Scientist: The target is Trafficking protein particle complex subunit 6B, from Protostomia: MVILFCRSYTKDHSRFVTELDVVKYVCTEFWSSVFHKQVDTLKTNYQDMYVLFVSDFCLLERLSRGTQYLPEATKYLSFPTGLLRGALHSLGLSCSVSVDCEKLPSCKFIVKVHRTV

The starting minibinder is: QSELKKALKEINKLWEKFQDILEKLIKSKSPEEKAKLRKQLEEIEKESEKDAEKVGEALAKAAQ

Predicted starting complex, target first:
């Protein structure tokens, strides 16, 4: 478990620790309540980006059986990306969320935080 | 039971619905049916994002 890296030693560090706690909740409790699995791995550059790795996203696995819908399936990952954005935004994080599915049925959800100065 | 649990339960119901409708849309050969189903998916996505916002609001309130 990492991860906390440092309980902050300044205001900016304190805010970062709080932000990470928010993202961790979304990746674990929130995500599993909806999709019945936790995100497999959460990575961050410790600045403004978080990457959520999901190895067997159920929608992609469901769509891959006996059909060739996988290239189009990325168009329909807007549900999980919208959920992430909505939850994070209401918790105080202005962000954009994108998805990368090069290794279906695995995908990465990329959260870029936009902080106003 | 808190508003948090209600919102999470509603999102889960929407997710199940989304998956069922998407499967029908992808398997459909009717352009009219596809357009109708696509619109239903868009409505579900909007509703779920609002419910996700309620989850965050409930958490922010509980942290006080």
């Amino acid at each position: 478990m990492v991860i906390l890296f440092c309980r902050s030693y300044t205001k900016d560090h304190s805010r970062f620790v709080t932000e990470l706690d928010v993202v961790k909740y979304v990746c674990t409790e929130f995500w599993s309540s909806v999709f019945h699995k936790q995100v497999d791995t959460l990575k961050t550059n410790y600045q403004d980006m978080y990457v959520l790795f999901v190895s067997d996203f159920c929608l992609l696995e469901r769509l891959s059986r006996g059909t060739q819908y996988l290239p189009e399936a990325t168009k329909y990952l807007s549900f999980p990306t919208g959920l992430l954005r909505g939850a994070l935004h209401s918790l105080g994080l202005s962000c954009s969320v994108s998805v990368d599915c090069e290794k279906l049925p695995s995908c990465k959800f990329i959260v870029k935080v936009h902080r106003t100065v | 039971q808190s508003e948090l649990k209600k919102a999470l339960k509603e999102i889960n119901k929407l997710w199940e619905k989304f998956q069922d409708i998407l499967e029908k849309l992808i398997k459909s050969k009717s352009p009219e049916e596809k357009a109708k189903l696509r619109k239903q998916l868009e409505e579900i996505e909007k509703e779920s994002e609002k419910d996700a916002e309620k989850v965050g609001e409930a958490l922010a309130k509980a942290a006080q």

How does it sit?

Colleague: Two binder helices lie against a mostly helical site. Helix 1 runs from target F30 past F79 and L59 to Y69, forming salt bridges with R62. Helix 2 returns across target Y76, F79 and G86 to L91. Every structure and outcome here is computed, not measured. We compare each variant with the reference, the best design so far.

Scientist: Would L to M at position 22, S to M at 48 and L to F at 59 hurt the binder's grip?

Colleague: Yes, they are predicted to weaken it. Binder M22 keeps target Y76 but loses L59. Binder M48 adds target L83, while F59 keeps the same partners. Binder E49 loses its salt bridge to target R85, so the added bulk may shift helix 2.

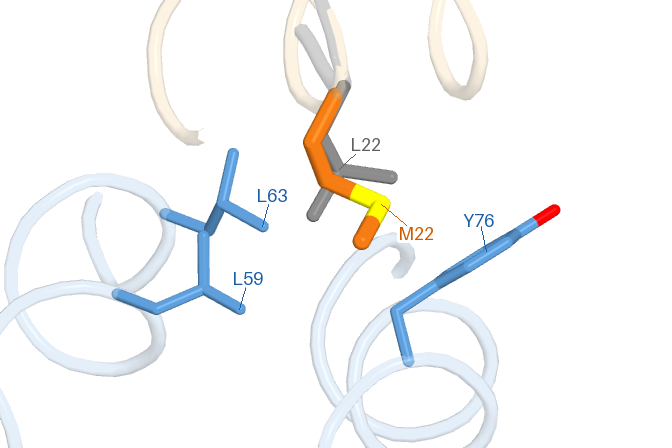
Binder L to M at position 22 near target L59, L63 and Y76, with the old side chain gray, the new orange and the target blue. The close-ups each come from a single predicted structure, whose polar contacts are dashed; the discussion ignores those that don't recur across predictions.

Scientist: What do N to R at position 12, Q to H at 19 and E to M at 57 do to affinity?

Colleague: They reduce it, by prediction. Binder N12 hydrogen-bonds to target H36 and the V34 backbone, whereas arginine just rests against H36. Binder H19 nearly loses target L59, and M57, like the glutamate, only grazes S90. Blame can't be divided among the three.

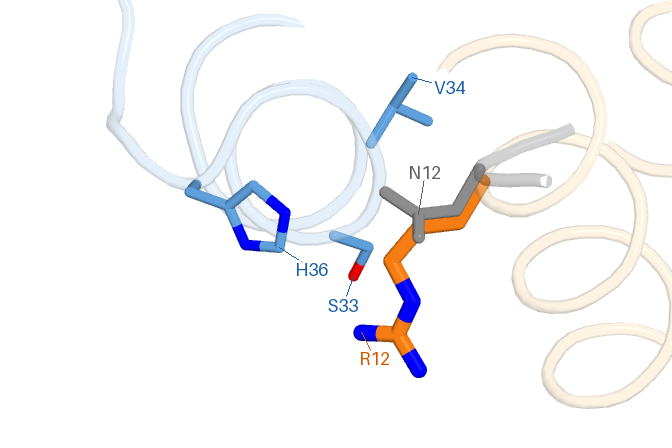
Binder N to R at position 12, beside target S33, V34 and H36.

Scientist: Say we put in Q to I at position 19, I to A at 44 and V to I at 55. Gain, loss or no real change?

Colleague: A predicted loss. Binder I19 adds target R62 to its L59 contact, and I55 stays against F30. But alanine at 44 hardly reaches target F79, plausibly leaving that hydrophobic ring less covered.

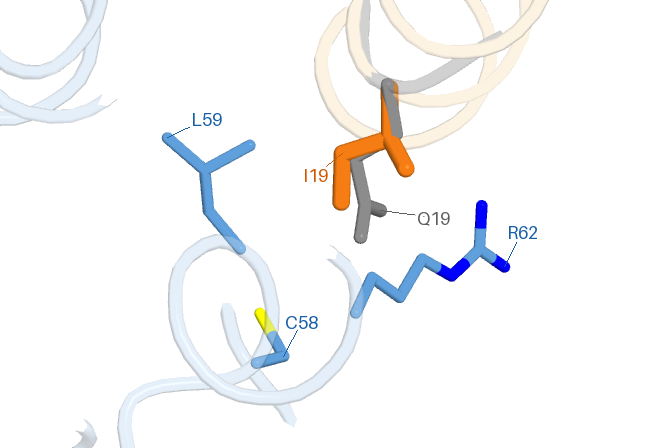
Binder Q to I at position 19, beside target C58, L59 and R62.

Scientist: Summarise the effect of D to Q at position 20, L to M at 22 and A to W at 52.

Colleague: Reduced predicted binding, with no reliable placement of the binder, so the new contacts are unknown. Glutamine removes a charge that pairs with target R62, and tryptophan may crowd the spot where alanine nestles against target L83, G86 and A87.

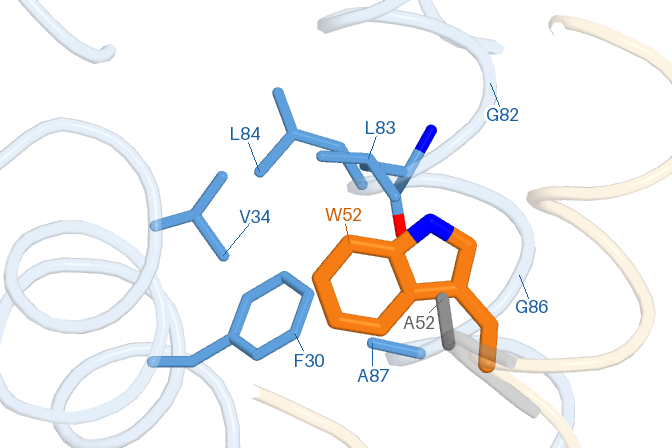
Binder A to W at position 52, laid onto the reference pose, with target residues including L83, G86 and A87.

Scientist: Should I expect E to D at position 23 and I to L at 26 to leave binding intact?

Colleague: Yes, it is predicted to stay about the same. The shorter acid still pairs with target R62, and leucine covers target L63 and Y69 as isoleucine does. We keep the starting design.

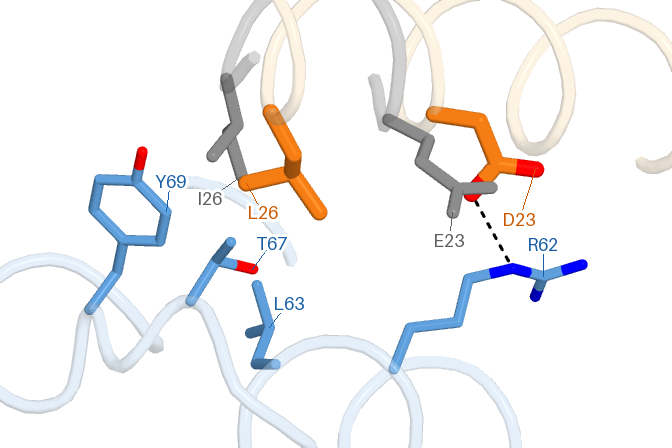
Binder I to L at position 26 and E to D at 23, near target R62, L63 and Y69.

Scientist: Would L to F at position 41 hurt the grip?

Colleague: Yes, it is expected to. Both side chains meet target Y76, so the ring finds no new partner. Far away, binder N12 loses its hydrogen bonds, but the contacts give no clear cause.

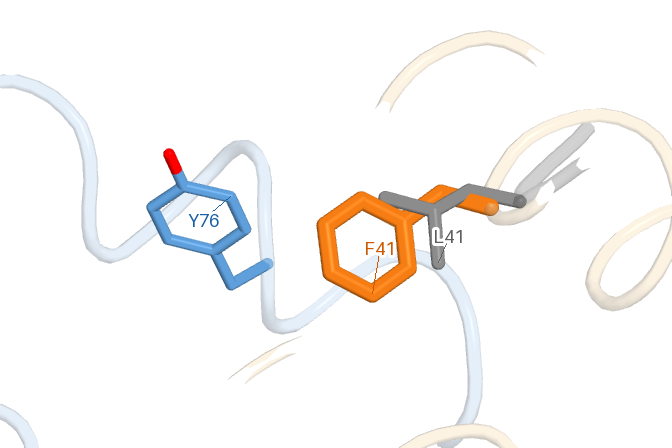
Binder L to F at position 41, beside target Y76.

Scientist: What do E to R at position 45 and A to R at 52 do to affinity?

Colleague: They leave it about level in the prediction. Binder R45 keeps target F79 but drops the hydrogen bond to S78. Binder R52 gives up target G86 and A87, keeps L83 and hydrogen-bonds to the G82 backbone. So a long, flexible side chain can fit there, though we keep neither replacement.

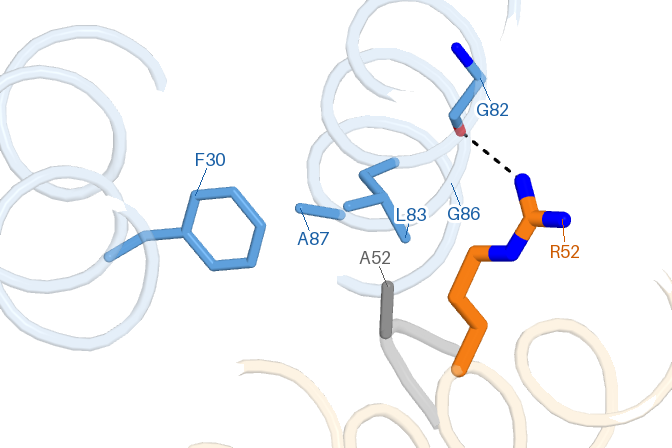
Binder A to R at position 52, near target G82, L83, G86 and A87.

Scientist: Say we combine I to L at position 26 with L to V at 59. Gain or loss?

Colleague: A predicted gain, and this variant becomes the reference. Binder L26 extends its contacts from target L63 and Y69 to E72 and A73, while the smaller V59 still reaches target Y25 and L91. Binder K34 gains a salt bridge to target E72. Binder L26 also appears in an earlier, neutral variant, so I can't credit it alone.

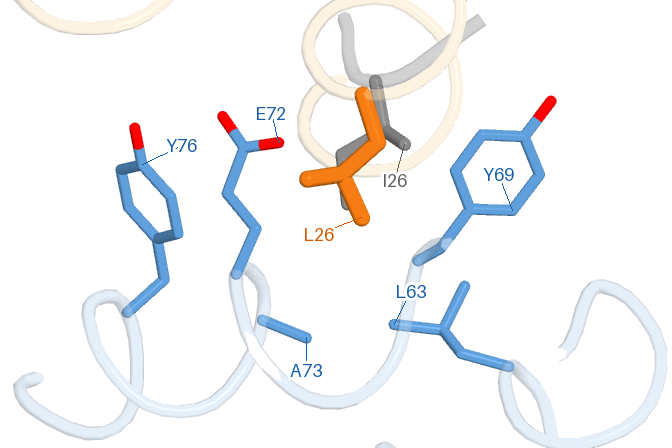
Binder I to L at position 26, near target L63, Y69, E72 and A73.

Scientist: Summarise W to I at position 15 with R to E at 38.

Colleague: Reduced binding, as modelled. Binder W15 lies among target F35, F57, C58, L59 and F79. Isoleucine picks up V34 but loses F57 and C58, perhaps underfilling this hydrophobic patch. Binder position 38 hydrogen-bonds to target Y76 with either charge.

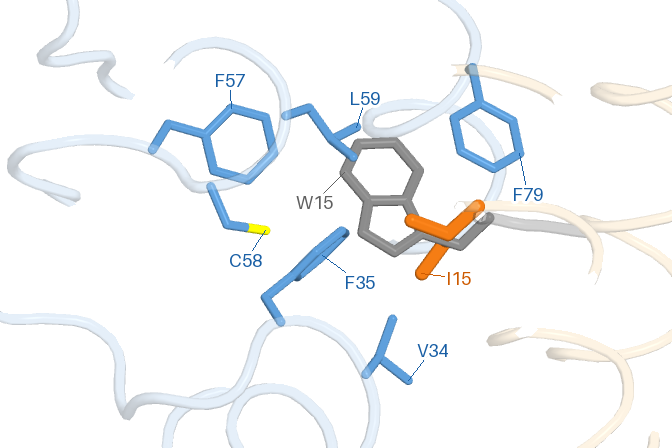
Binder W to I at position 15, among target V34, F35, F57, C58, L59 and F79.

Scientist: Should I expect L to Y at position 22, L to Y at 25 and E to F at 45 to change binding?

Colleague: Yes, the prediction is far worse. Binder Y22 trades target L59 for hydrogen bonds to E72, Y25 leaves Y76, and F45 cannot keep the hydrogen bond to S78. Binder D20 also loses target R62. Together, the rings may be too bulky for the helices to seat well.

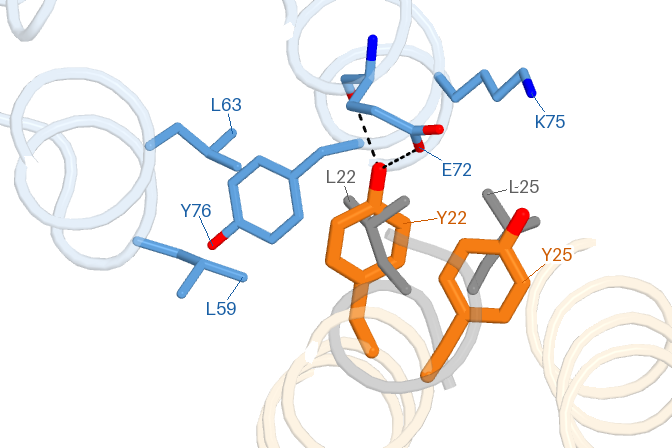
Binder L to Y at positions 22 and 25, near target L59, E72 and Y76.

Scientist: Would W to F at position 15, K to A at 50 and E to V at 53 hurt the grip?

Colleague: No, they are predicted to improve it, and all three enter the reference. Binder F15 loses target F57 but retains F35, C58, L59 and F79, so a smaller ring seems sufficient. Binder V53 keeps the backbone hydrogen bond to target S90 and adds nonpolar contact there. Position 50 has no consistent partner either way, and binder E16 gains a salt bridge to target R62.

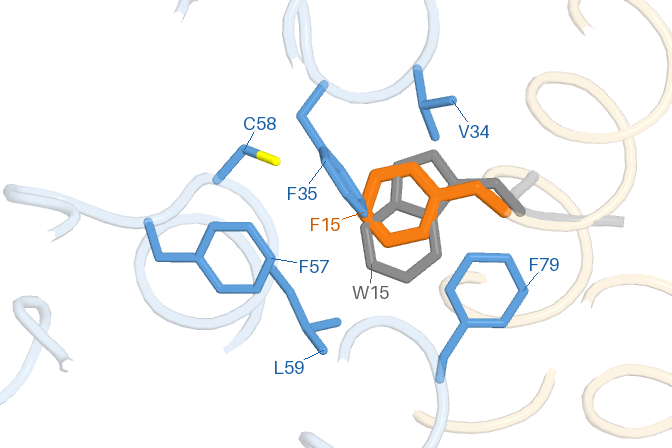
Binder W to F at position 15, near target F35, F57, C58, L59 and F79.

Scientist: What does Q to L at position 19 do to affinity?

Colleague: It reduces predicted affinity. Leucine meets target L59 and R62 just as glutamine does, so those contacts don't explain it. A polar tip may better suit the charged surroundings, although the variant with polar histidine here also falls behind.

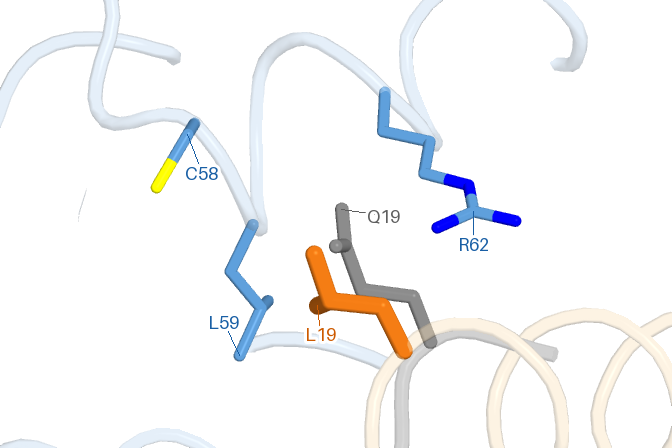
Binder Q to L at position 19, beside target C58, L59 and R62.

Scientist: Say we make L to I at position 8. Gain or loss?

Colleague: A computed gain, which we carry forward. Both side chains lie against target F30 and S33, so isoleucine's earlier branch may simply fit better. Binder K34 also regains a salt bridge to target E72 that is absent in the preceding reference, though it is far from the replacement.

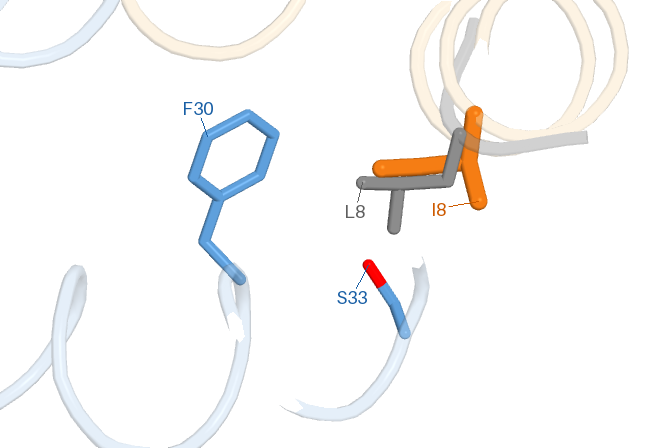
Binder L to I at position 8, beside target F30 and S33.

Scientist: Summarise N to H at position 12.

Colleague: Reduced predicted binding. In the reference, binder N12 hydrogen-bonds to the target's S33 backbone. Histidine bonds to the V34 backbone instead and leans on H36. The compact amide may suit this helix end better than a ring.

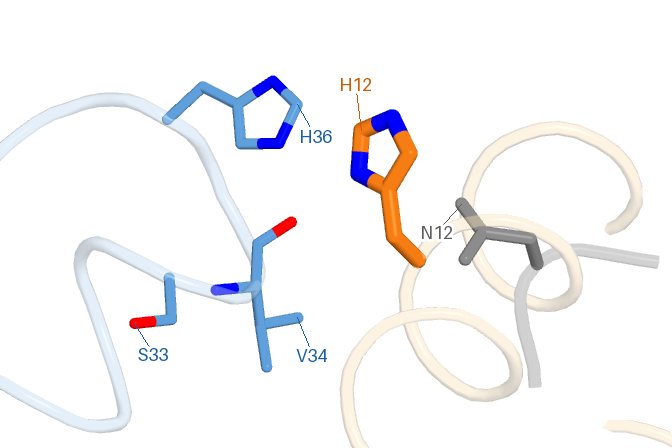
Binder N to H at position 12, beside target S33, V34 and H36.

Scientist: Should I expect N to E at position 12 and D to A at 20 to leave binding intact?

Colleague: No, the prediction changes for the worse. Binder E12 swaps the target's S33 backbone for H36; a carboxylate cannot donate a hydrogen bond to a backbone carbonyl. Alanine removes the salt bridge to target R62, and binder E16 loses its own. Either replacement could be responsible.

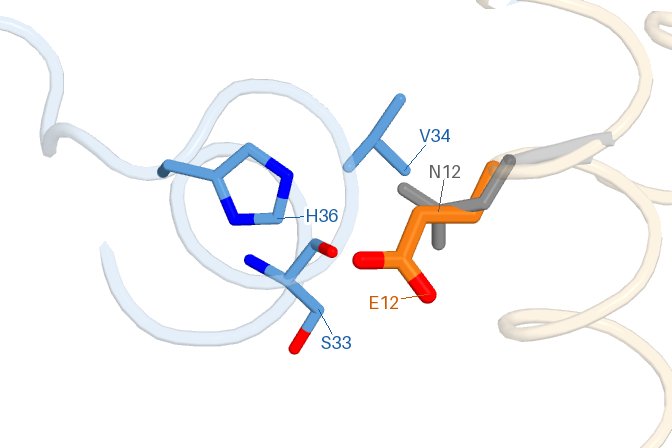
Binder N to E at position 12, beside target S33, V34 and H36.

Scientist: Would E to Q at position 23 and E to A at 49 hurt the grip?

Colleague: Yes, they are expected to weaken it. The glutamates pair with target R62 and R85 respectively. Neutral Q23 only brushes R62, and A49 no longer reaches R85. Losing the charge pairing is the likely cost.

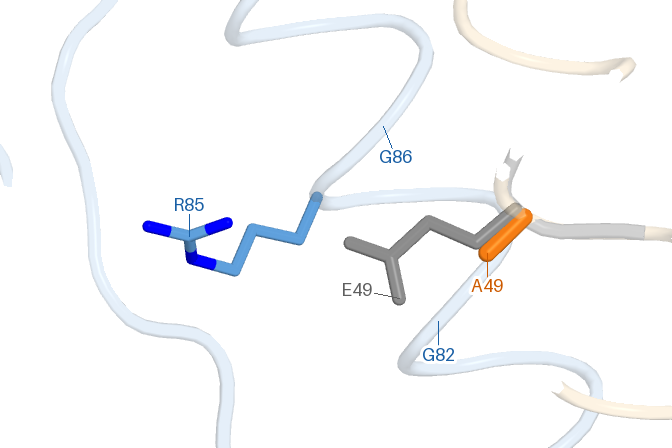
Binder E to A at position 49, near target G82, R85 and G86.

Scientist: What do L to I at position 22 and E to L at 57 do to affinity?

Colleague: They raise it in the prediction, and both are kept. Binder I22 retains target L63 and Y76, while L57 settles against S90, which glutamate scarcely reaches. That may help, but neither replacement is isolated. The gain comes despite binder L26 losing target L63 and E72, and K34 losing its salt bridge.

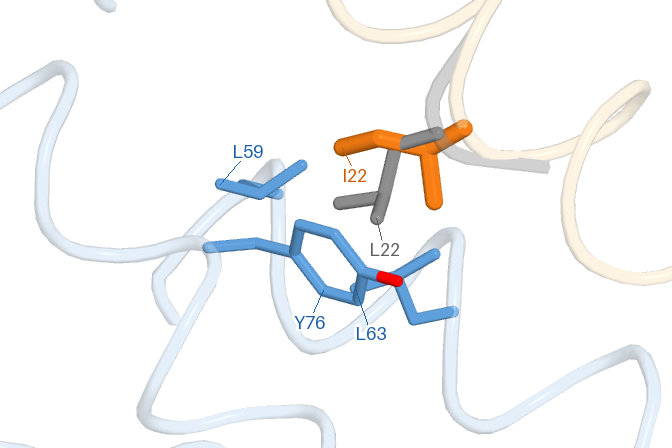
Binder L to I at position 22, near target L59, L63 and Y76.

Scientist: Which design is best overall?

Colleague: That last variant, predicted to be far better than the start, with a confidently modelled interface. It carries I8, F15, I22, L26, A50, V53, L57 and V59.

Its sequence is: QSELKKAIKEINKLFEKFQDIIEKLLKSKSPEEKAKLRKQLEEIEKESEADAVKVGLAVAKAAQ

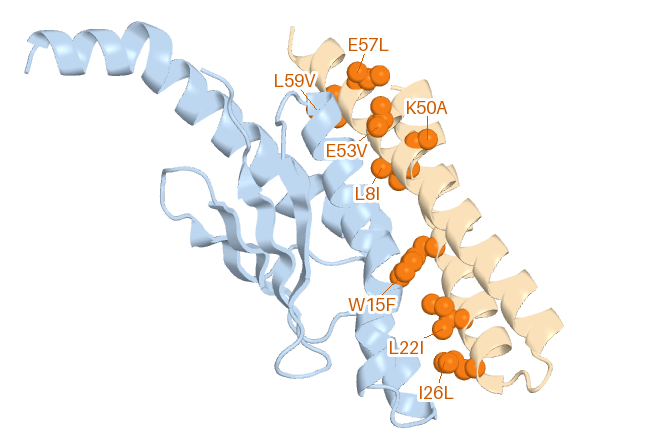
The final complex, with the target pale blue, the binder pale orange and side chains that differ from the start as orange spheres.

Scientist: So what does this target want from a binder?

Colleague: The predictions favor a hydrophobic face of moderately sized side chains. Binder I8, I11 and V55 cover target F30. Binder F15, F18 and I44 surround target F79, with an aromatic ring seemingly preferred at 15. Aliphatic residues at binder 22, 25 and 41 meet target Y76, and L26 meets Y69. Binder A52, V53, L57 and V59 follow the target from L83 to L91.

Around that face, they favor acids at binder 16, 20 and 23 for target R62 and at 49 for R85, with asparagine at 12 and glutamine at 19. They argue against histidine at 12, leucine at 19 and phenylalanine at 41. Less certainly, because the replacements come in groups, they also disfavor neutralizing those acids, shrinking 44, or putting bulky rings at 22, 25, 45, 52 and 59.